The target is Cupin, from Pseudomonadota, and the binder is an antibody Fv; residues are numbered sequentially along each chain.

Target sequence: MLLPHITTDEHGHSLLGEVDLNMEPLGGFGGRDATYFRRIQAATQDVEYWRIGHALPGHFVDFAPTGASTFFAVFSGQMHMTVSNGESVQLARGDMMLAQDIAGQGHMTRFIGQEPCTYLMITMPGGFK

Starting design, VH and VL: VH: EVQLVESGGGLVQPGGSLRLSCAASGFTIDDYFMSWVRQAPGKGLEWVATISDDGGSTYYLDSVKGRFTISRDSSKNTLYLQMNSLRAEDTAVYYCAPRMYGAFSYWGQGTLVTVSS VL: DIQMTQSPSSLSASVGDRVTITCKASQNVGILLAWYQQKPGKAPKTLIYLISNLETGVPSRFSGSGSGTDFTLTISSLQPEDFATYFCLQQYGGKSTFGQGTKVEIK

Predicted structure:
């Protein structure tokens, strides 16, 4: 499963790319010839805290680094993230991304559209496994 | 309408202290990175300090680090600059400004600080 | 630390002239580059943000361009009210650096 990914290069510029969650199957059901439905999941992450954000259209968070690896998931509305070279990604309901621009210029987030954006923000001080 | 009113400037002797205030209206200072920028008479613009939107990070020009402290009071929607151990080279007009889209979008009228023996 | 070098330090031009001011960063600053106008006795005014976006109320004769380390402010047809000093600004991780300024004088 590929997600949008923001990192910082050697010069302190944020870069937009992709990260693979490397989803792995869990064990099957139904005994030794398990052909049943399987769950897949990413590696377990160490979380410091999480928050629910609710931003009105037109609000923005100016260019700043995240301070720690941060995972975002959008429940409603839209957010638009811009990195140092002007590339951007737009996230809507059901979209997720990983921000690891911990230092440097960071990224800008704009909350766009006509509806408020409700999102989950998870801070992972040890990075993303 | 956005307004920023700097105050607290004046004449002070070297080694003295002064606290500048920036009263903001038309926006909430906690939503933005807030900065102090100064301009010595007849000189260019010089960034001095920044406080992040959540108040968790502060940044300083190297020559003022350890002497100046940026802070805010959310209940008064006011930004502060505490200036200690003042030097003649700190003489300037001091402006406050929010950062929006990577730029200082609105500026106050400034407040003059004169450090003279 | 990032250094911003503006050229020229001053210039004289006639009304109607095309004026170009350049700003060179000591390293790549991405798109975080702004331009300001300051008239004597006044606070600075934002002209352009993120290299090329014109601030509300700024005349269309002003434009910004460039990338990476080299940036340009252009006034396509200089007007009498454009007498001012112009500054570029870059942002990096909460710190900021202004260029030294360019004074524009009308002949």
């Amino acid at each position: 499963m590929l997600l949008p990914h923001i990192t910082t290069d050697e010069h302190g510029h944020s870069l937009l790319g992709e990260v693979d969650l490397n989803m792995e199957p869990l064990g099957g059901f139904g005994g030794r010839d398990a052909t049943y439905f399987r769950r897949i999941q990413a590696a377990t992450q160490d979380v410091e805290y999480w928050r629910i954000g609710h931003a009105l259209p037109g609000h923005f968070v100016d260019f700043a680094p995240t301070g720690a690896s941060t995972f975002f998931a959008v429940f409603s509305g839209q957010m638009h993230m811009t990195v140092s070279n002007g590339e951007s990604v737009q996230l809507a309901r059901g979209d997720m991304m990983l921000a690891q621009d911990i230092a440097g210029q960071g990224h800008m987030t704009r909350f766009i559209g006509q509806e408020p954006c409700t999102y989950l923000m998870i801070t992972m001080p040890g990075g993303f496994k | 309408e956005v307004q920023l009113v700097e105050s607290g400037g004046g004449l002070v002797q070297p080694g003295g202290s002064l606290r500048l205030s920036c009263a903001a209206s038309g926006f909430t200072i906690d939503d933005y990175f807030m900065s102090w920028v100064r301009q010595a008479p007849g000189k260019g613009l010089e960034w001095v300090a920044t406080i992040s939107d959540d108040g968790g990070s502060t940044y300083y020009l190297d020559s003022v680090k350890g002497r100046f402290t940026i802070s805010r009071d959310s209940s008064k929607n006011t930004l502060y600059l505490q200036m200690n151990s003042l030097r003649a080279e700190d003489t300037a007009v001091y402006y406050c400004a929010p950062r929006m889209y990577g730029a200082f979008s609105y500026w106050g009228q400034g407040t003059l600080v004169t450090v003279s023996s | 630390d990032i250094q911003m070098t503006q050229s020229p330090s001053s210039l004289s031009a006639s009304v109607g002239d095309r004026v170009t001011i350049t700003c060179k960063a000591s390293q790549n600053v991405g798109i975080l580059l702004a331009w300001y106008q300051q008239k004597p006795g006044k606070a600075p005014k934002t002209l352009i943000y993120l290299i090329s976006n014109l601030e509300t109320g700024v005349p269309s004769r002003f434009s910004g361009s460039g990338s990476g380390t080299d940036f340009t402010l252009t006034i396509s047809s200089l007007q009498p009210e454009d007498f001012a000093t112009y500054f570029c600004l870059q942002q990096y991780g909460g710190k900021s650096t202004f260029g030294q300024g360019t004074k524009v004088e009308i002949k």

Nothing here was measured: the structures are computed, and each change in binding reflects how a structure prediction model rated that variant's interface.

The first design, made on the starting sequence as the current lead, combined two swaps, VH R99Y and VL Q27I. In the lead, VH R99 in CDR-H3 formed a salt bridge with cupin D62 and a side-chain H-bond to the backbone of F63, while VL Q27 in CDR-L1 only grazed cupin H11. The pair was expected to hurt binding badly, and the lead was kept. The model could not place the variant reliably, so no new contacts can be read. Tyrosine has no positive charge to pair with D62, which may explain part of the loss, but the two swaps were not separated.

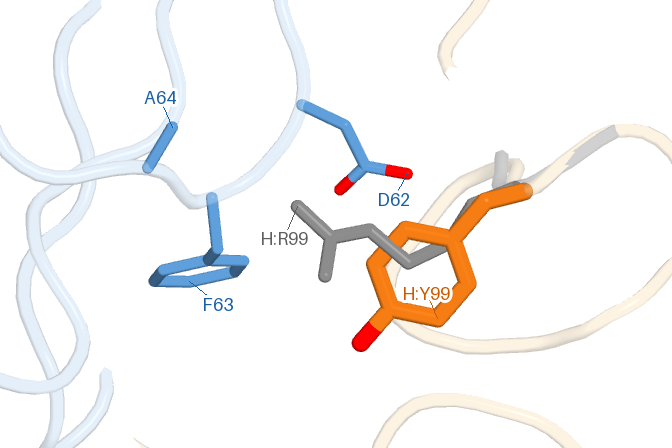
VH R99Y in close-up, with the old side chain in gray, the new one in orange and cupin residues D62, F63 and A64 in blue. Here and below, any dashes link polar atoms that lie close in one sampled model; a bond that most other predictions lack is treated as absent in the text.

The second design carried VH G102Y, also in CDR-H3. G102 has no side chain, and its backbone H-bonded to cupin D62. The swap was computed to be strongly unfavorable, and the lead did not change. Again the model gave no dependable placement for the new residue. A likely reason is size: a large aromatic ring was added where glycine had needed almost no room.

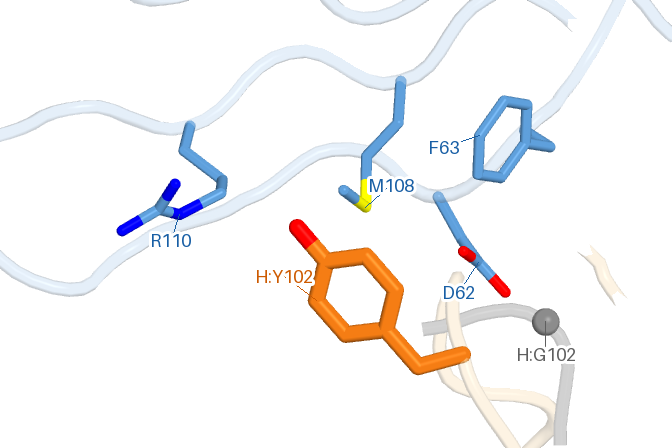
VH G102Y, laid onto the earlier design's pose, near cupin D62, F63, M108 and R110.

Next came VH D31S in CDR-H1, where the aspartate lay against cupin H59. Predicted affinity was essentially unchanged, and the lead stayed as it was. The shorter serine made only slight contact with H59 and F60. The aspartate's charge and extra length therefore seem to have contributed little here.

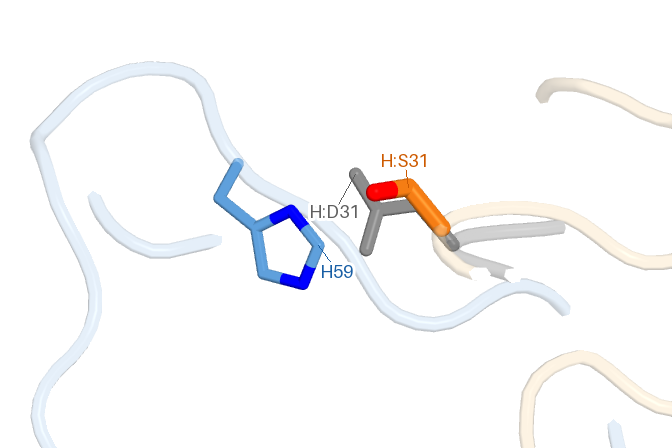
VH D31S beside cupin H59.

The fourth design tested VH Y101T in CDR-H3. Y101 packed against cupin F60, M108 and R110, and its backbone H-bonded to D62. The result was a large predicted loss, so the tyrosine was retained. No reliable position was found for the threonine. Threonine is much smaller and has no aromatic ring, so it probably could not cover the same three side chains.

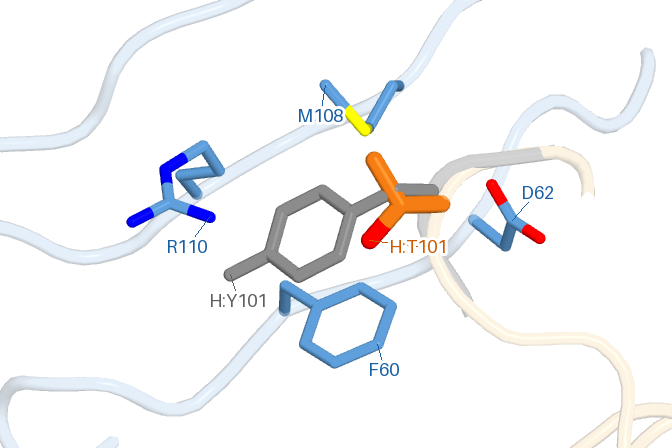
VH Y101T with cupin F60, D62, M108 and R110.

Attention then moved to the light chain with VL Y92W in CDR-L3. In the lead, Y92 packed on cupin G12 and Q105. The swap was expected to help, and the tryptophan was carried forward into a new current lead. W92 still covered G12 and Q105 and also reached H11 and H13. The larger aromatic surface plausibly accounts for the gain.

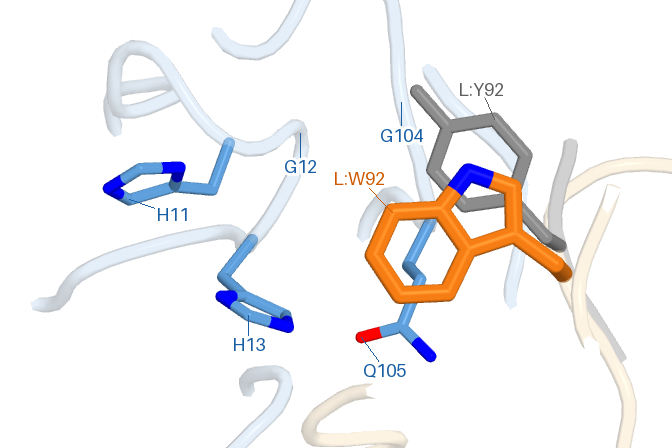
VL Y92W over cupin H11, G12, H13, G104 and Q105.

The sixth design paired VH R99L with VH G102F. In the lead, R99 still held its salt bridge with cupin D62 and its H-bond to the F63 backbone, and the G102 backbone still H-bonded to D62. Together the swaps were predicted to cost a great deal of affinity, and neither was kept. The loop could not be placed with any certainty. Leucine cannot replace arginine's charge, and phenylalanine brings bulk to position 102, as tyrosine had. Either could be responsible, and this design does not say which.

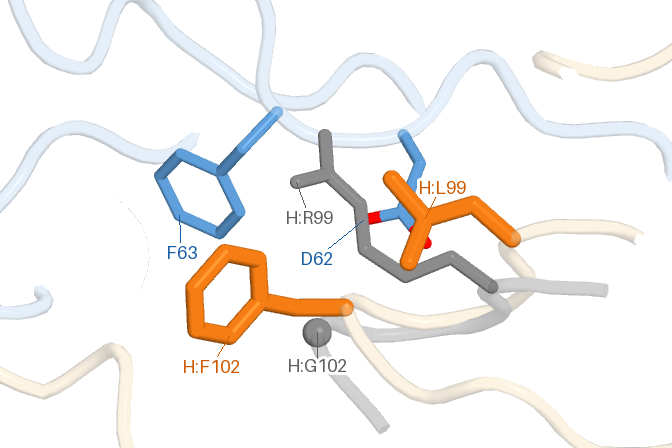
VH G102F and R99L near cupin D62 and F63.

VL L32V followed, in CDR-L1, where the leucine packed on cupin F63. This gave a predicted gain, and V32 joined W92 in the current lead. The valine kept its contact with F63 and added one with Q105. A slightly smaller hydrophobic side chain thus appears to suit this spot, although the change in contacts is modest.

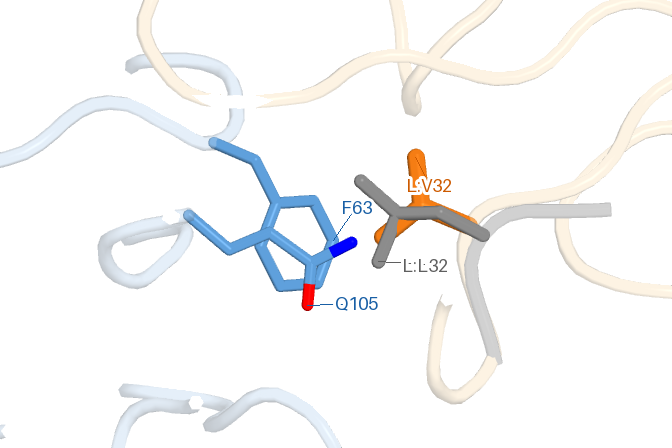
VL L32V with cupin F63 and Q105.

In the eighth design, VL Q91Y altered CDR-L3 next to W92. Q91 met the target through its backbone, which H-bonded to cupin Q105. Predicted affinity was lower, and the glutamine stayed. On paper the tyrosine did more: it kept the backbone H-bond, packed on F63 and Q105, and H-bonded through its side chain to the F63 backbone. The contacts do not explain the loss.

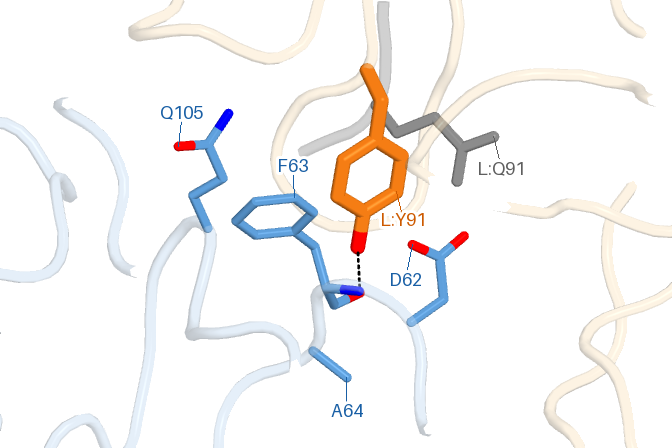
VL Q91Y with cupin D62, F63, A64 and Q105.

The ninth design joined two heavy-chain swaps, D31Q in CDR-H1 and R99S in CDR-H3. D31 packed on cupin H59; R99 made the salt bridge with D62 and the H-bond to the F63 backbone. The pair was computed to be strongly favorable, and both residues entered the current lead. Q31 stayed on H59, and its backbone now H-bonded with that of F60. S99 gave up the salt bridge but H-bonded to D62. Nearby, the Y32 side chain gained an H-bond to the G58 backbone and F33 reached V61 and D62, while VL I31 lost its contact with F63. Serine is small and polar, so it may satisfy D62 while taking up less room, but the gain belongs to the pair and cannot be divided between them.

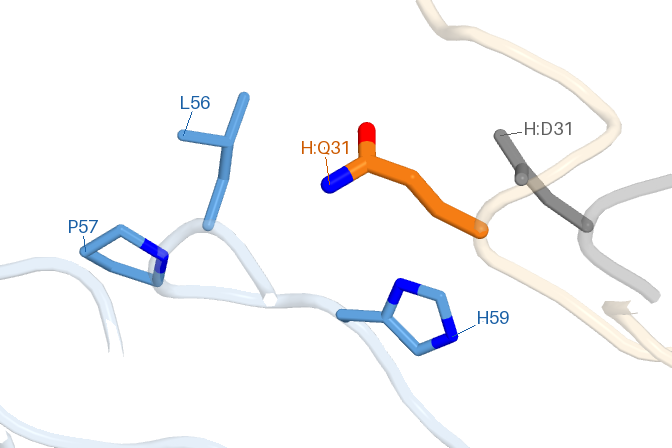
VH D31Q near cupin L56, P57 and H59.

VL S96A was tried next, at the end of CDR-L3, where the serine had no steady contact with the target. No change in affinity was predicted, and S96 was left in place. The alanine made no steady contact either, which fits a small swap at a position away from the interface.

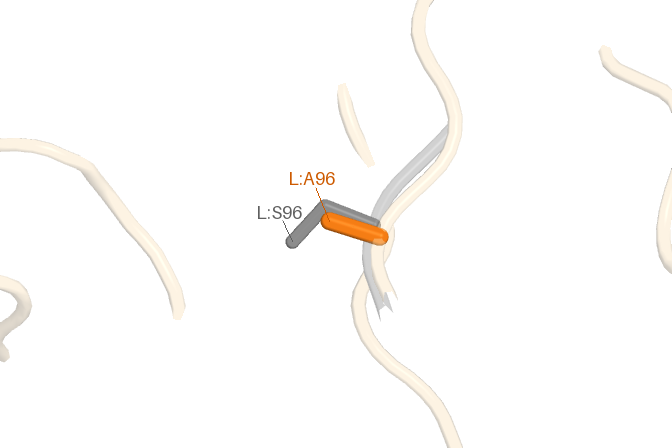
VL S96A, with no cupin residue close enough to be drawn.

The eleventh design placed histidine at VL V29 in CDR-L1, a residue whose backbone H-bonded to cupin Q105. The swap was expected to hurt, and the valine remained. H29 preserved the backbone H-bond, but two contacts elsewhere disappeared: the H-bond from VH Y101 to R110 and the packing of VL L50 on F63. Those losses may account for the result, though how a change at position 29 would cause them is not clear from the contacts.

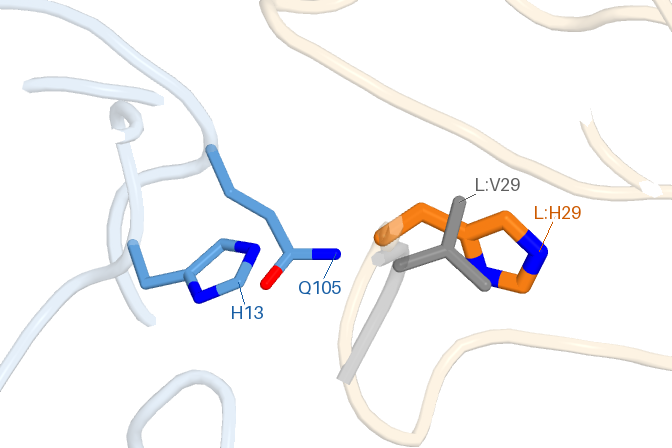
VL V29H with cupin H13 and Q105.

VH Y32F then removed a single hydroxyl group in CDR-H1. Y32 packed on cupin F60, and its side chain H-bonded to the G58 backbone. The model saw the two versions as about equal, so the lead was unchanged. F32 lost the H-bond but still packed on F60. The aromatic ring therefore seems to matter more here than the hydroxyl.

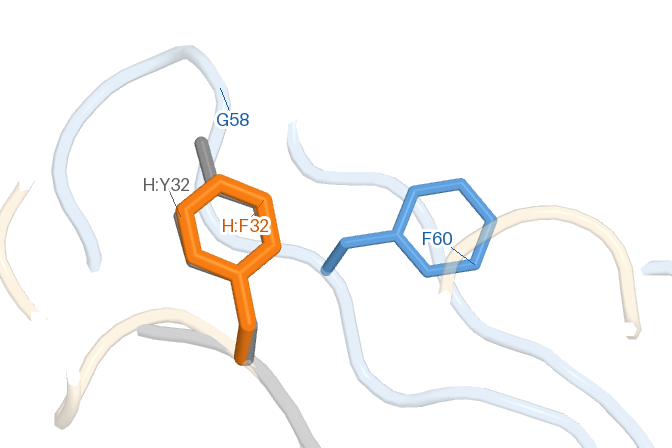
VH Y32F with cupin G58 and F60.

With VL W92Y, the thirteenth design returned the starting residue to CDR-L3 within the improved background. W92 by now packed on cupin H11, G12, H13, G104 and Q105. Going back to tyrosine was a predicted loss, and the tryptophan stayed. Y92 kept G12, G104 and Q105 and gained side-chain H-bonds to the backbones of H11 and G12, but it no longer packed on H11 or H13. The wider aromatic surface again looks more valuable than the added polar contacts.

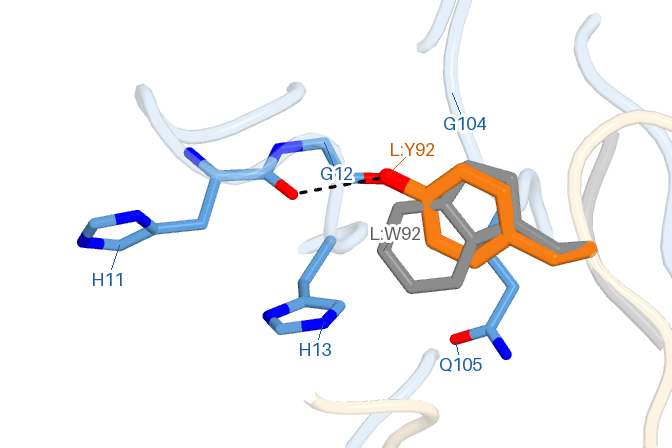
VL W92Y with cupin H11, G12, H13, G104 and Q105.

The same position was then given leucine, VL W92L, in place of the tryptophan and its five packing contacts. Predicted affinity was far lower, and W92 was retained. L92 packed on Q105 alone. In the heavy chain, Q31 lost H59, Y32 lost its H-bond to the G58 backbone and Y101 lost its H-bond to R110; VL I31 gained packing on S84. Leucine is hydrophobic but much smaller and not aromatic, so it probably could not span this surface.

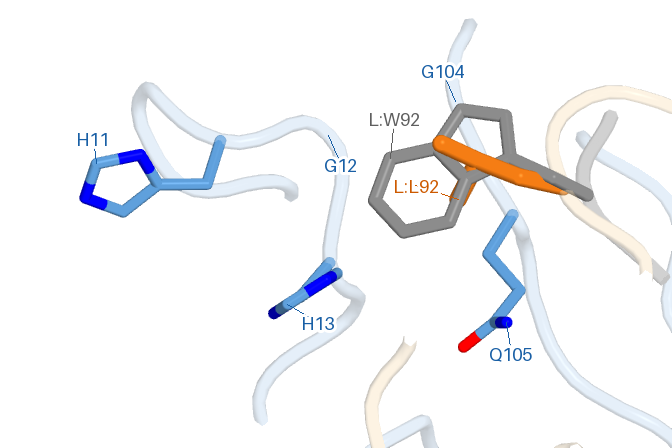
VL W92L with cupin H11, G12, H13, G104 and Q105.

The fifteenth design combined VH Q31V with VL I31Y. Q31 packed on cupin H59 and shared a backbone H-bond with F60; I31 packed on N85 and G86 and shared one with S84. Together the swaps were computed to be unfavorable, and neither was adopted. V31 kept all of the glutamine's contacts, and Y31 kept the isoleucine's while adding packing on T82 and S84. Lost were the Y32 H-bond to the G58 backbone and the L50 contact with F63. The direct contacts do not explain the drop, nor do they show which swap caused it.

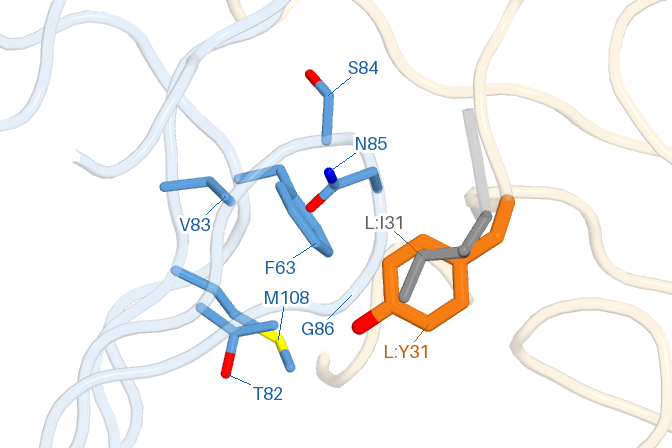
VL I31Y with cupin F63, T82, V83, S84, N85, G86 and M108.

The last design replaced two light-chain glycines, as VL G30Q/G94R. G30 in CDR-L1 lay close to cupin H13, S84 and Q105, and G94 in CDR-L3 lay close to F63, A64 and P65, both with only slight contact. The combination was expected to hurt severely, and the lead stood. The model found no trustworthy placement for either new residue. Both swaps put long side chains where there had been none, so crowding is a reasonable guess, but the two were not tested apart.

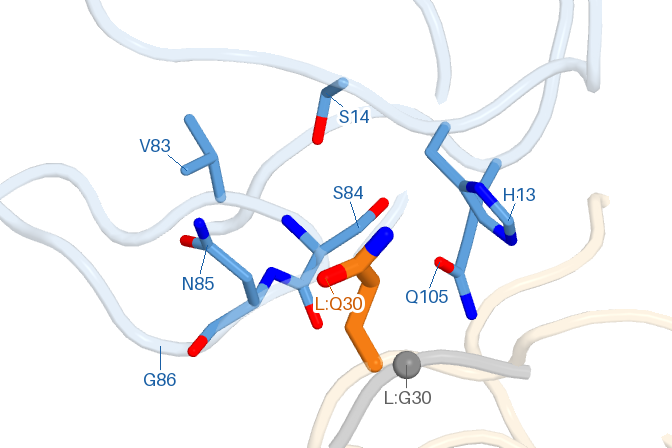
VL G30Q, laid onto the earlier design's pose, near cupin H13, S14, V83, S84, N85, G86 and Q105.

The overall best was therefore the ninth design, carrying VH D31Q/R99S and VL L32V/Y92W, with a large predicted gain over the starting design.

Final design, VH and VL: VH: EVQLVESGGGLVQPGGSLRLSCAASGFTIDQYFMSWVRQAPGKGLEWVATISDDGGSTYYLDSVKGRFTISRDSSKNTLYLQMNSLRAEDTAVYYCAPSMYGAFSYWGQGTLVTVSS VL: DIQMTQSPSSLSASVGDRVTITCKASQNVGIVLAWYQQKPGKAPKTLIYLISNLETGVPSRFSGSGSGTDFTLTISSLQPEDFATYFCLQQWGGKSTFGQGTKVEIK

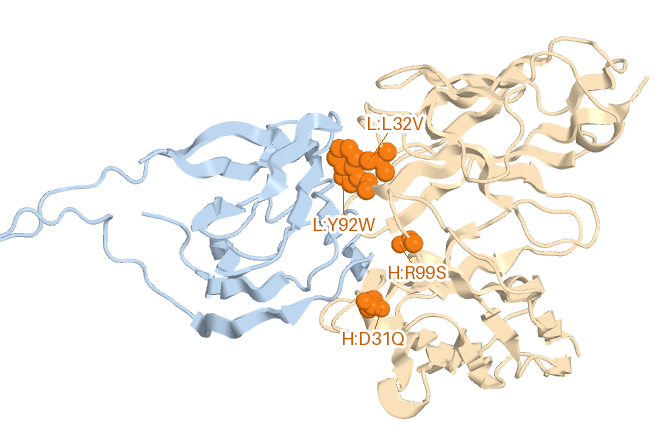
The whole final complex, with cupin in pale blue, the binder in pale orange and the side chains that differ from the start as orange spheres.

Taken together, the predictions favor a binder that covers this face of cupin with aromatic side chains and meets its polar groups with small or well-matched partners. At VL 92, tryptophan ranked above tyrosine and tyrosine above leucine, so the stretch from H11 to H13, with G104 and Q105, seems to want a broad aromatic. VH 101 calls for tyrosine, which packs on F60, M108 and R110, and VH 32 for an aromatic ring on F60, with or without the hydroxyl. VL 32 favors a compact hydrophobic residue against F63. Around D62, serine at VH 99 did well alongside Q31, whereas tyrosine and leucine appeared only in losing pairs, so the preference there is provisional. VH D53 and D54, never varied, contact H59 and R51 in the final model, the latter through a salt bridge, and are sensible to keep. What the predictions advise against is bulk at VH G102, clear for tyrosine alone, and probably long side chains at VL G30 and G94, which were tried only together. They also favor leaving VL V29 and Q91 alone, since contacts made by the backbone did not make their side chains free to change.